Client: The feature that stands out on this site is a tyrosine on an exposed strand, with greasy neighbours on one side and charged or polar ones on the other. It belongs to ribosome hibernation promotion factor, a bacterial protein that helps park idle ribosomes. I want to learn what a small helical binder needs here. These are the chains.

Target: MSVRVSGKHMEIGDSFRVRIGEQIEQAVTKYFDGGYSSQVTVEKSGSRFSADCKLHLDTGVVLQANGQANEPQSAFDAASERIEKRLRRYKRKLKDHHNGNGQNSTEVAYRVMDSVPFEDEEVPDDYAPTIVAETTKQLRTMSVANAVMALDMTDEPVLMFRSPGKDDLNIVYRRNDGNIGWIDAANIKA

Starting binder: SSILEKAFEAFVNREGNKLDVLIALLAILKEFLEESTDEKQRKELREAIKDVEKQIKIEQKKQQ

Structure prediction before any mutation:
């Protein structure tokens, strides 16, 4: 268990830090029986607070949510609630090696290919807007199905990634109608 | 390349808001459309551009 809590433009009190850790552990262990780490940042901006909660599961999956409120606890509660809903959704897909993967009932909307697990790679802020250290060579390689799931676990509007076995750029994005769109940029010169 | 550098700037900004990311995505999609020669791909890009333009308008109203 590893929960890091940071403040931006504010101090995080000991009782608040403990409460954040307990809430995250309670939410995670309800749905997931493996190792995890979490990074929580609470930021004060004028009279408003935002909480960004990132959860890294030992399966390689990252969940992320942001919450905003007029009080720091309320901002975190909003983010935490969304994380828990995403954990519940992930558990359905993760129940998995004991029950098999079963048919993905939402595949029509996502064009699902395979299950999620990634090789272990330390990438800070994976599901904030895609972080490219130098060039697109640093983009994560994943299937479209995994990219759709990864996007769905965050509040981000878009995810860029590379196809397995090819050097093709891909984009999945959240459409206004609630579906996920996929742009295959194959054969587009960068 | 310049397309990838634009994507880097738009998506690596950890403090960027949704509107900024959508504007960057729109710019990238338009660049892709200018370079694309595949009609199926071009059709998908035009649909994505339309959708992202709608999202930008909605997001702009929320910030007003």

How does the binder meet that tyrosine?

Consultant: It is target Y173. Binder L25 on helix 2 and A48 and V52 on helix 3 all lie against it. L25 also reaches target V158 and I171, while D51 and Q55 on helix 3 handle the polar edge around R174, R175 and N176. Bear in mind that the structures and the changes in binding alike are computed forecasts, not laboratory measurements.

Client: Take the starting design as the parent. Rate S1→A + F11→Q + L22→I + D51→E as a modification to its binding.

Consultant: Harmful, most likely, and by a large predicted margin, so the parent stays. In the parent, F11 on helix 1 rests on target V158 and M160, L22 on helix 2 grazes P157, and D51 contacts R175 and N176, with a hydrogen bond to the N176 backbone. S1, in the leading loop, has no steady contact. The mutant's modelled pose is too uncertain to read. Polar Q11 facing a greasy patch may be part of the trouble, but the four mutations aren't separated.

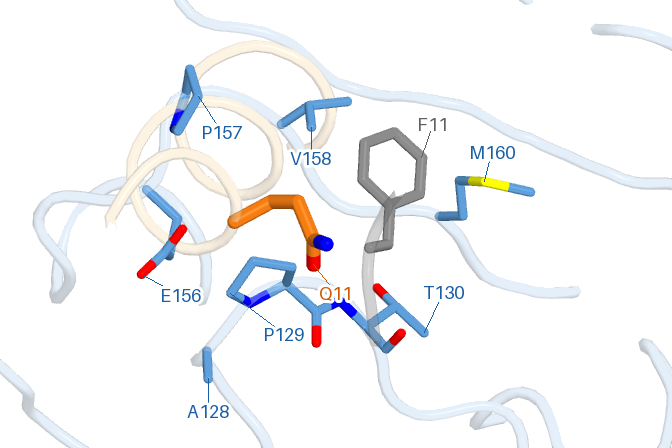
F11→Q laid onto the parent's pose, with the old side chain gray, the new one orange and target residues including P157, V158 and M160 blue. Here and below, any dashes link polar atoms that lie close in one sampled model; the text counts only contacts that most of the models share.

Client: Does the S1→A + L4→Y + V12→Y + N13→M variant, all near the start of the chain, outperform the parent?

Consultant: No, the two are predicted to perform alike, and the parent is kept. On helix 1, L4 touches target A190; Y4 instead lies on L169 and hydrogen-bonds to the D167 backbone. V12 has no steady contact, but Y12 reaches Y110 and K137. M13 merely brushes Y110, and A1 touches nothing steadily. Meanwhile L25 loses I171 and F32 loses L169, so the gains may simply be offset by losses in the greasy centre.

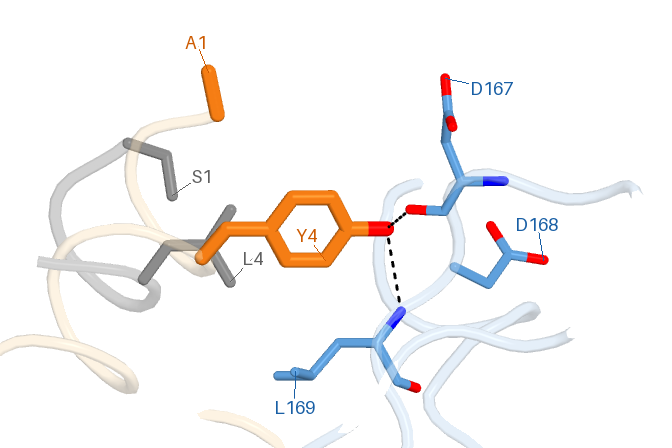
L4→Y and S1→A, with the old binder laid onto the new pose, near target D167, D168 and L169.

Client: Back to the residue against Y173. Does L25→F hurt the binder's binding?

Consultant: No, it is predicted to help, and this mutant becomes the parent. L25 sits mid-helix 2 against target V158, I171 and Y173, and F25 keeps all three. The likely reason is size: a larger, still greasy ring can cover more of that surface. F8 on helix 1 also picks up K137. This is a single mutation, so the predicted gain belongs to it.

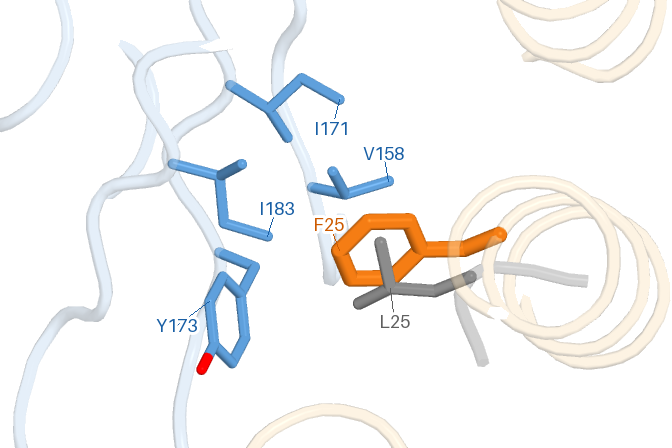
L25→F beside target V158, I171, Y173 and I183.

Client: What happens to binding if we go with L4→I + F8→Y + K18→Y + F32→L?

Consultant: It improves, according to the prediction, and all four mutations join the parent. On helix 1, I4 gives up L169 and only skims L139 and R162. F8 touched a broad patch from V108 to M160; Y8 gathers on T136, K137 and Q138, with hydrogen bonds to the T136 and Q138 backbones. On helix 2, K18 met P157, and Y18 meets E156 as well. L32 trades F32's contacts with I171 and A185 for L169, keeping I188. F25 gains M160. A polar-tipped ring at position 8 plausibly suits the mixed surface there, but no single mutation can claim the credit.

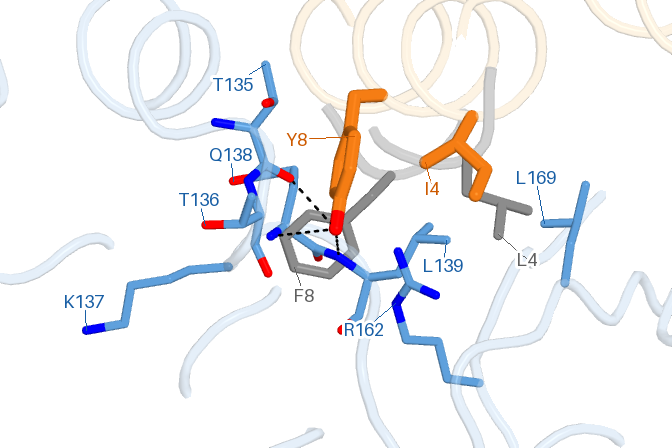
F8→Y and L4→I near target T136, K137, Q138, L139 and L169.

Client: Would K54→Q, on helix 3, be a gain or a loss for binding to the target?

Consultant: Neither one, by the prediction, so the parent stands. K54 rests on target N176, while Q54 just grazes it. Y8 also loses T136 and its hydrogen bond to the Q138 backbone. The contacts alone would suggest some cost, and they don't explain why none is predicted. Perhaps K54's contact is worth little.

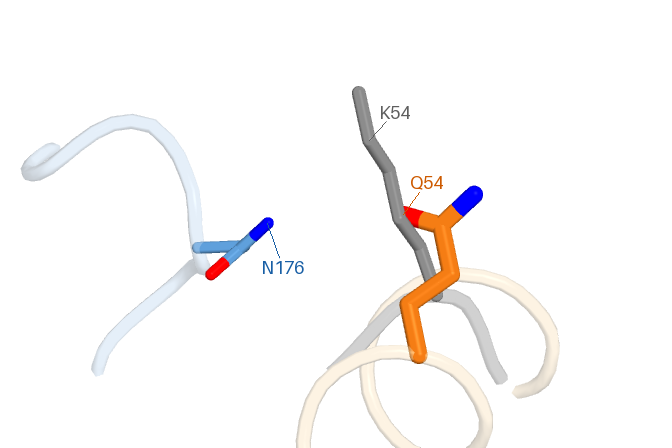
K54→Q beside target N176.

Client: Rate S2→V + E15→K + S36→W + K54→H.

Consultant: Harmful, most likely; the predicted drop is clear and the parent is unchanged. S2 and E15, both in loops, have little or no contact before or after. S36, in the loop between helices 2 and 3, grazes I188, whereas W36 spreads over D184, A185, N187 and I188. H54 keeps N176 and adds a hydrogen bond to it. But Q41 on helix 3 loses I188 and its hydrogen bond to the D184 backbone. The bulky tryptophan may be crowding it out.

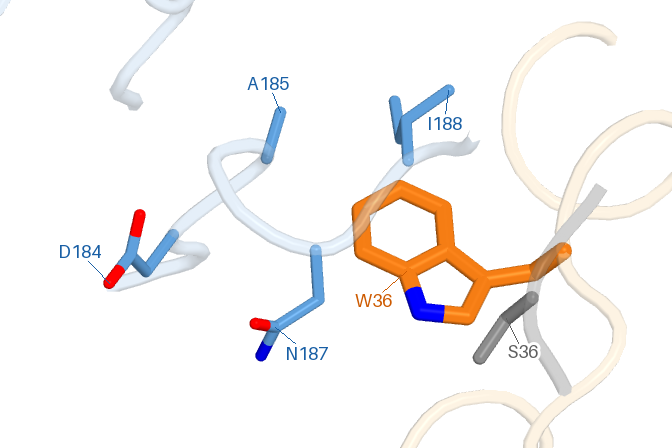
S36→W near target D184, A185, N187 and I188.

Client: Does the Y18→L + F25→W + E35→N + L45→Y variant outperform the parent?

Consultant: No, it is expected to underperform badly, and the parent holds. Y18 covers E156 and P157, F25 sits on V158, M160, I171 and Y173, E35 on helix 2 rests on I188, and L45 on helix 3 rests on I183. No trustworthy pose emerges for the mutant. Tryptophan may be too large for the space F25 fills, though any of the four could be responsible.

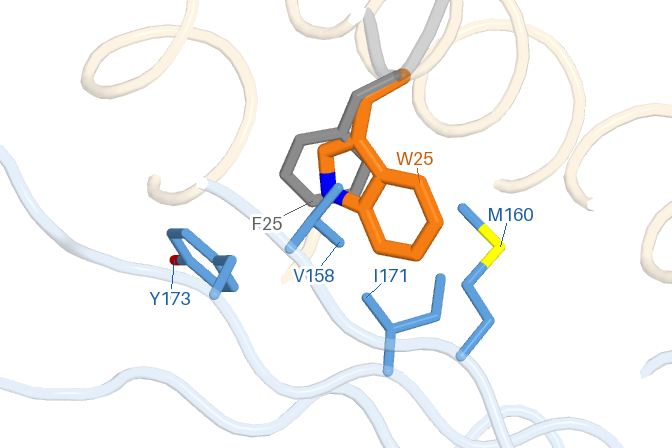
F25→W laid onto the parent's pose near target V158, M160, I171 and Y173.

Client: Does I28→F + L32→F + E35→L + D51→F hurt the binder's binding?

Consultant: Yes, severely, if the prediction holds, so nothing changes in the parent. On helix 2, I28 touches M160, L32 touches L169 and I188, and E35 touches I188. D51 holds R175 and N176 and hydrogen-bonds to the N176 backbone. The mutant's placement can't be relied on. Phenylalanine at 51 has no charge to offer R175, a plausible cost within a mixed set.

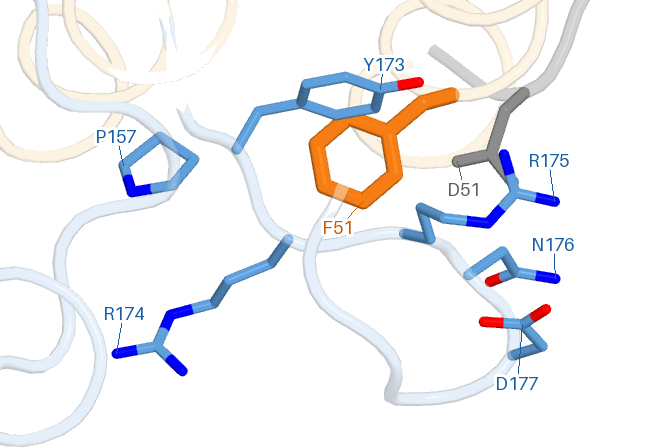
D51→F laid onto the parent's pose near target R174, R175 and N176.

Client: What happens to binding if we go with Y8→F + R14→Q + F25→A + L45→N?

Consultant: It gets much weaker, by the prediction, and the parent remains. Y8 has its backbone hydrogen bonds at T136 and Q138, R14 in the loop after helix 1 forms a salt bridge with E156, F25 fills the greasy centre, and L45 lies on I183. The model offers no dependable new contacts. Alanine is far smaller than phenylalanine, so a gap at 25 is a fair suspicion, but the other three changes cloud it.

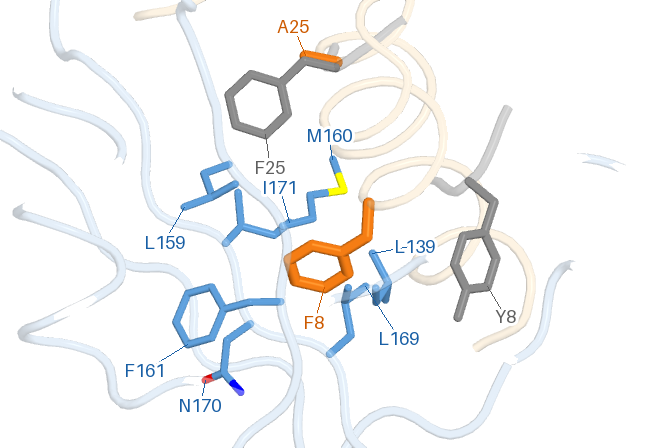
Y8→F and F25→A laid onto the parent's pose near target L139, M160, L169 and I171.

Client: Would I3→M + Y18→I + E47→D + D51→K be a gain or a loss?

Consultant: A loss, and a large one as predicted; the parent stays put. I3 on helix 1 skims L169 and A190, Y18 covers E156 and P157, and E47 on helix 3 has no steady contact. D51 again faces R175 and N176. The mutant's pose is unreliable, but a lysine at 51 would bring positive charge towards positive R175, which likely counts against it.

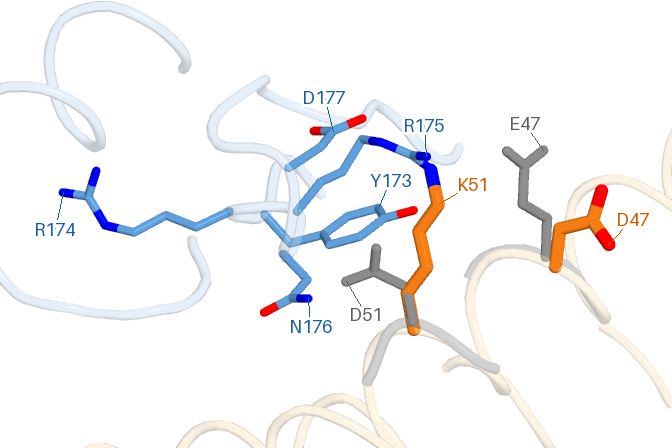
D51→K and E47→D laid onto the parent's pose near target R174, R175 and N176.

Client: Rate I3→L + V21→L + L32→E + E47→T.

Consultant: Harmful, most likely, again by a wide predicted margin, so the parent is retained. I3 and E47 contribute little visible contact, V21 on helix 2 rests on P157, and L32 sits on L169 and I188. The new pose isn't settled enough to compare. Swapping L32 for a charged glutamate on a greasy patch is the most obvious liability, though not an isolated one.

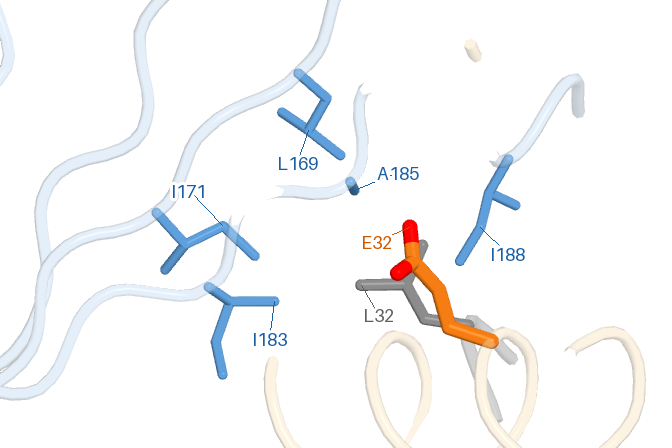
L32→E laid onto the parent's pose near target L169, I171, I183 and I188.

Client: Does the Q41→L variant outperform the parent?

Consultant: No, they are predicted to perform alike, and the parent is kept. Q41 on helix 3 hydrogen-bonds to the D184 backbone and to N187, and rests on I188. L41 keeps only I188. Greasy contact may make up for the lost hydrogen bonds.

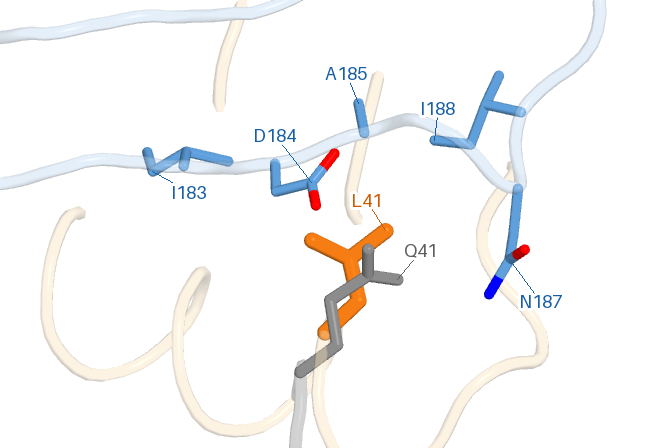
Q41→L near target D184, N187 and I188.

Client: Does F25→Y, with nothing else altered, hurt the binder's binding?

Consultant: Yes, it is predicted to hurt a great deal, and the parent keeps F25. That ring lies on V158, M160, I171 and Y173. The mutant gives no pose firm enough to show what changes. Since tyrosine is essentially phenylalanine plus a hydroxyl, the likely problem is a polar group in greasy surroundings. Here, one mutation carries the whole predicted loss.

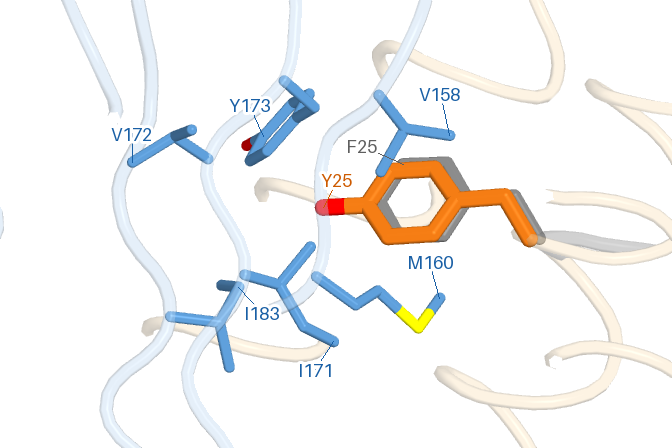
F25→Y laid onto the parent's pose near target V158, M160, I171 and Y173.

Client: What happens to binding if we go with Y8→W + F25→M + E44→Y + A48→G?

Consultant: It becomes far weaker, by the prediction, leaving the parent as it was. Y8 meets T136, K137 and Q138, F25 fills the centre, and A48 on helix 3 touches Y173; E44, on the same helix, has no steady contact. The mutant can't be placed with confidence. Methionine lacks the flat ring of F25, which may matter, but the blame can't be divided.

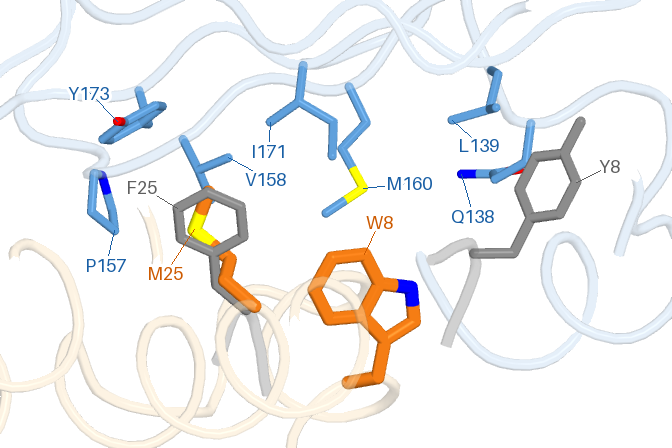
Y8→W and F25→M laid onto the parent's pose near target Q138, M160, I171 and Y173.

Client: Would N13→Q + Y18→G + V21→F + D38→E be a gain or a loss?

Consultant: A loss, predicted to be large, so the parent goes on unchanged. This time the contacts can be read. G18 loses both E156 and P157, while F21 keeps P157 and adds E156. F25 loses M160. Q13 has no steady contact, like N13, and E38, in the loop before helix 3, loses D38's faint touch on N187. Glycine has no side chain to replace Y18's ring, a likely but unisolated cause.

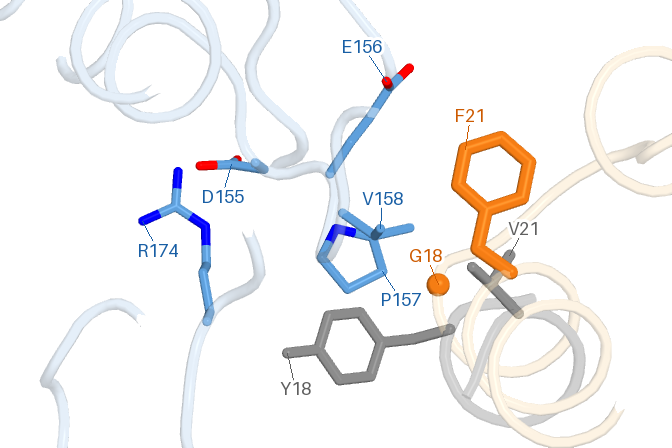
V21→F and Y18→G near target E156, P157 and V158.

Client: Rate I3→T + Y8→F + E15→K + L22→E.

Consultant: Harmful, most likely, with a large predicted drop; the parent stays. I3 skims L169 and A190, Y8 holds the T136 to Q138 stretch, E15 touches nothing steadily, and L22 rests on P157. The mutant's contacts can't be trusted. Charged E22 in place of a greasy leucine against proline is a reasonable suspect among four.

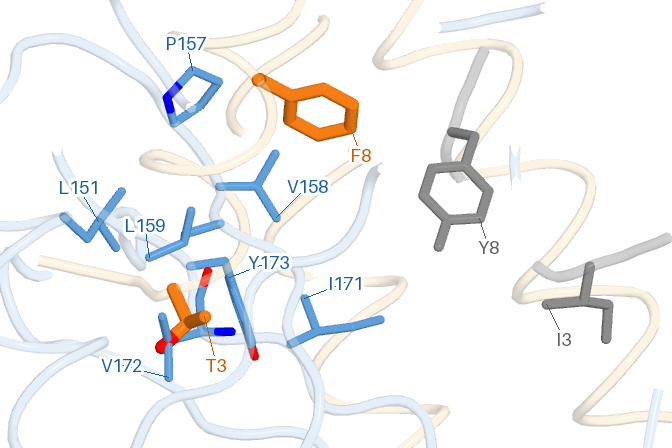
Y8→F and I3→T laid onto the parent's pose near target P157, V158, L159 and Y173.

Client: Does the F11→I + V21→K + E31→Y + S36→A variant outperform the parent?

Consultant: Yes, it is predicted to outperform, and it becomes the new parent. I11 keeps V158 and M160. K21 keeps P157 and adds contact and a salt bridge with E156. On helix 2, E31 has no steady contact, but Y31 reaches A190. A36 settles on I188. The pose shifts: Y8 trades T136 and Q138 for M160, and R14 now rests on K54 and E156. Opposite charges at K21 and E156 offer a sensible partial reason, though the four mutations arrive together.

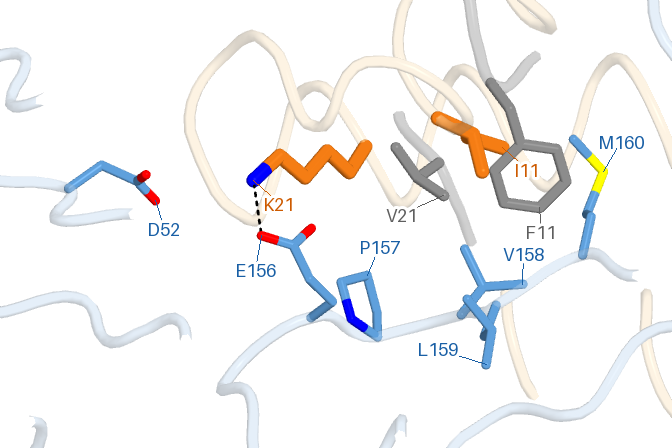
V21→K and F11→I near target E156, P157, V158 and M160.

Client: Does E47→D, on helix 3, hurt the binder's binding?

Consultant: No, binding is predicted to be essentially unchanged, so the parent keeps E47. E47 has no steady contact, whereas D47 forms a salt bridge with R175. The pose also shifts. R175 already has D51 beside it, so a second acid may add little.

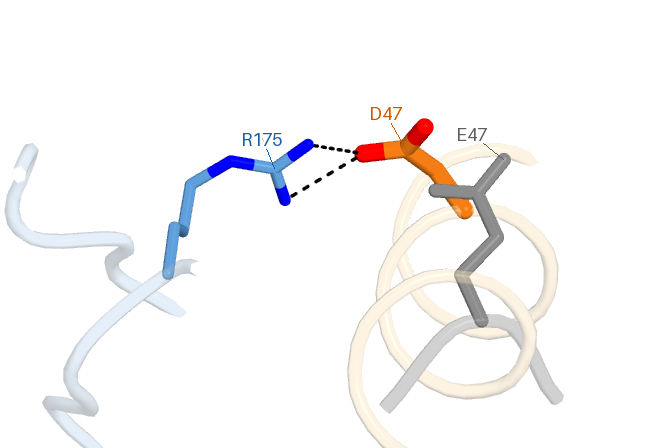
E47→D beside target R175.

Client: So which design comes out best overall?

Consultant: The parent as it now stands, with L4→I, F8→Y, F11→I, K18→Y, V21→K, L25→F, E31→Y, F32→L and S36→A. It is predicted to bind far better than the starting design.

Best design: SSIIEKAYEAIVNREGNYLDKLIAFLAILKYLLEEATDEKQRKELREAIKDVEKQIKIEQKKQQ

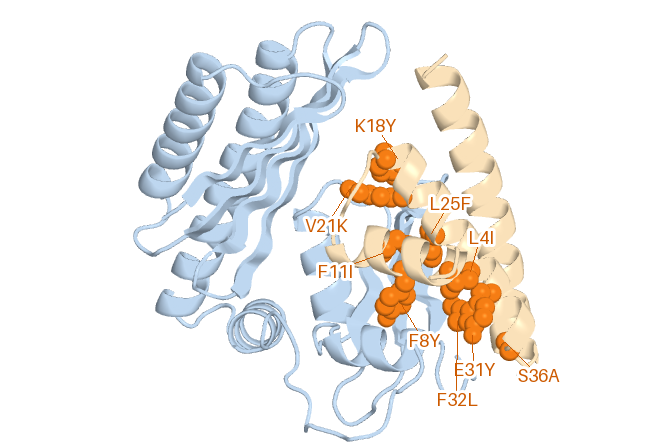
The whole final complex, target pale blue and binder pale orange, with the side chains that differ from the start as orange spheres.

Client: What does this target want from a binder, then?

Consultant: The predictions favor a greasy core with charges at its edges. Position 25 is the clearest case: phenylalanine beats leucine, and tyrosine alone is very costly, so keep a ring there without a polar group. Around it, isoleucine at 11 and 28 and leucine at 32 and 45 suit V158, M160, L169, I183 and I188. Polar or charged replacements at 11, 32 and 45 appear only in losing groups, so avoiding them is sensible rather than proven.

At the edges, D51 suits R175 and N176; glutamate, phenylalanine and lysine there all fall in losing sets. K21 offers E156 an opposite charge, and Y18 covers E156 and P157, though their separate worth is untested. Small alanine at 36 fits the best design, while bulky tryptophan there comes with a predicted loss. Positions 41, 47 and 54 look forgiving: Q41→L, E47→D and K54→Q each leave predicted binding about level, even where contacts change. So protect the greasy centre first, match charges at its rim second, and don't count a new contact as a gain in itself.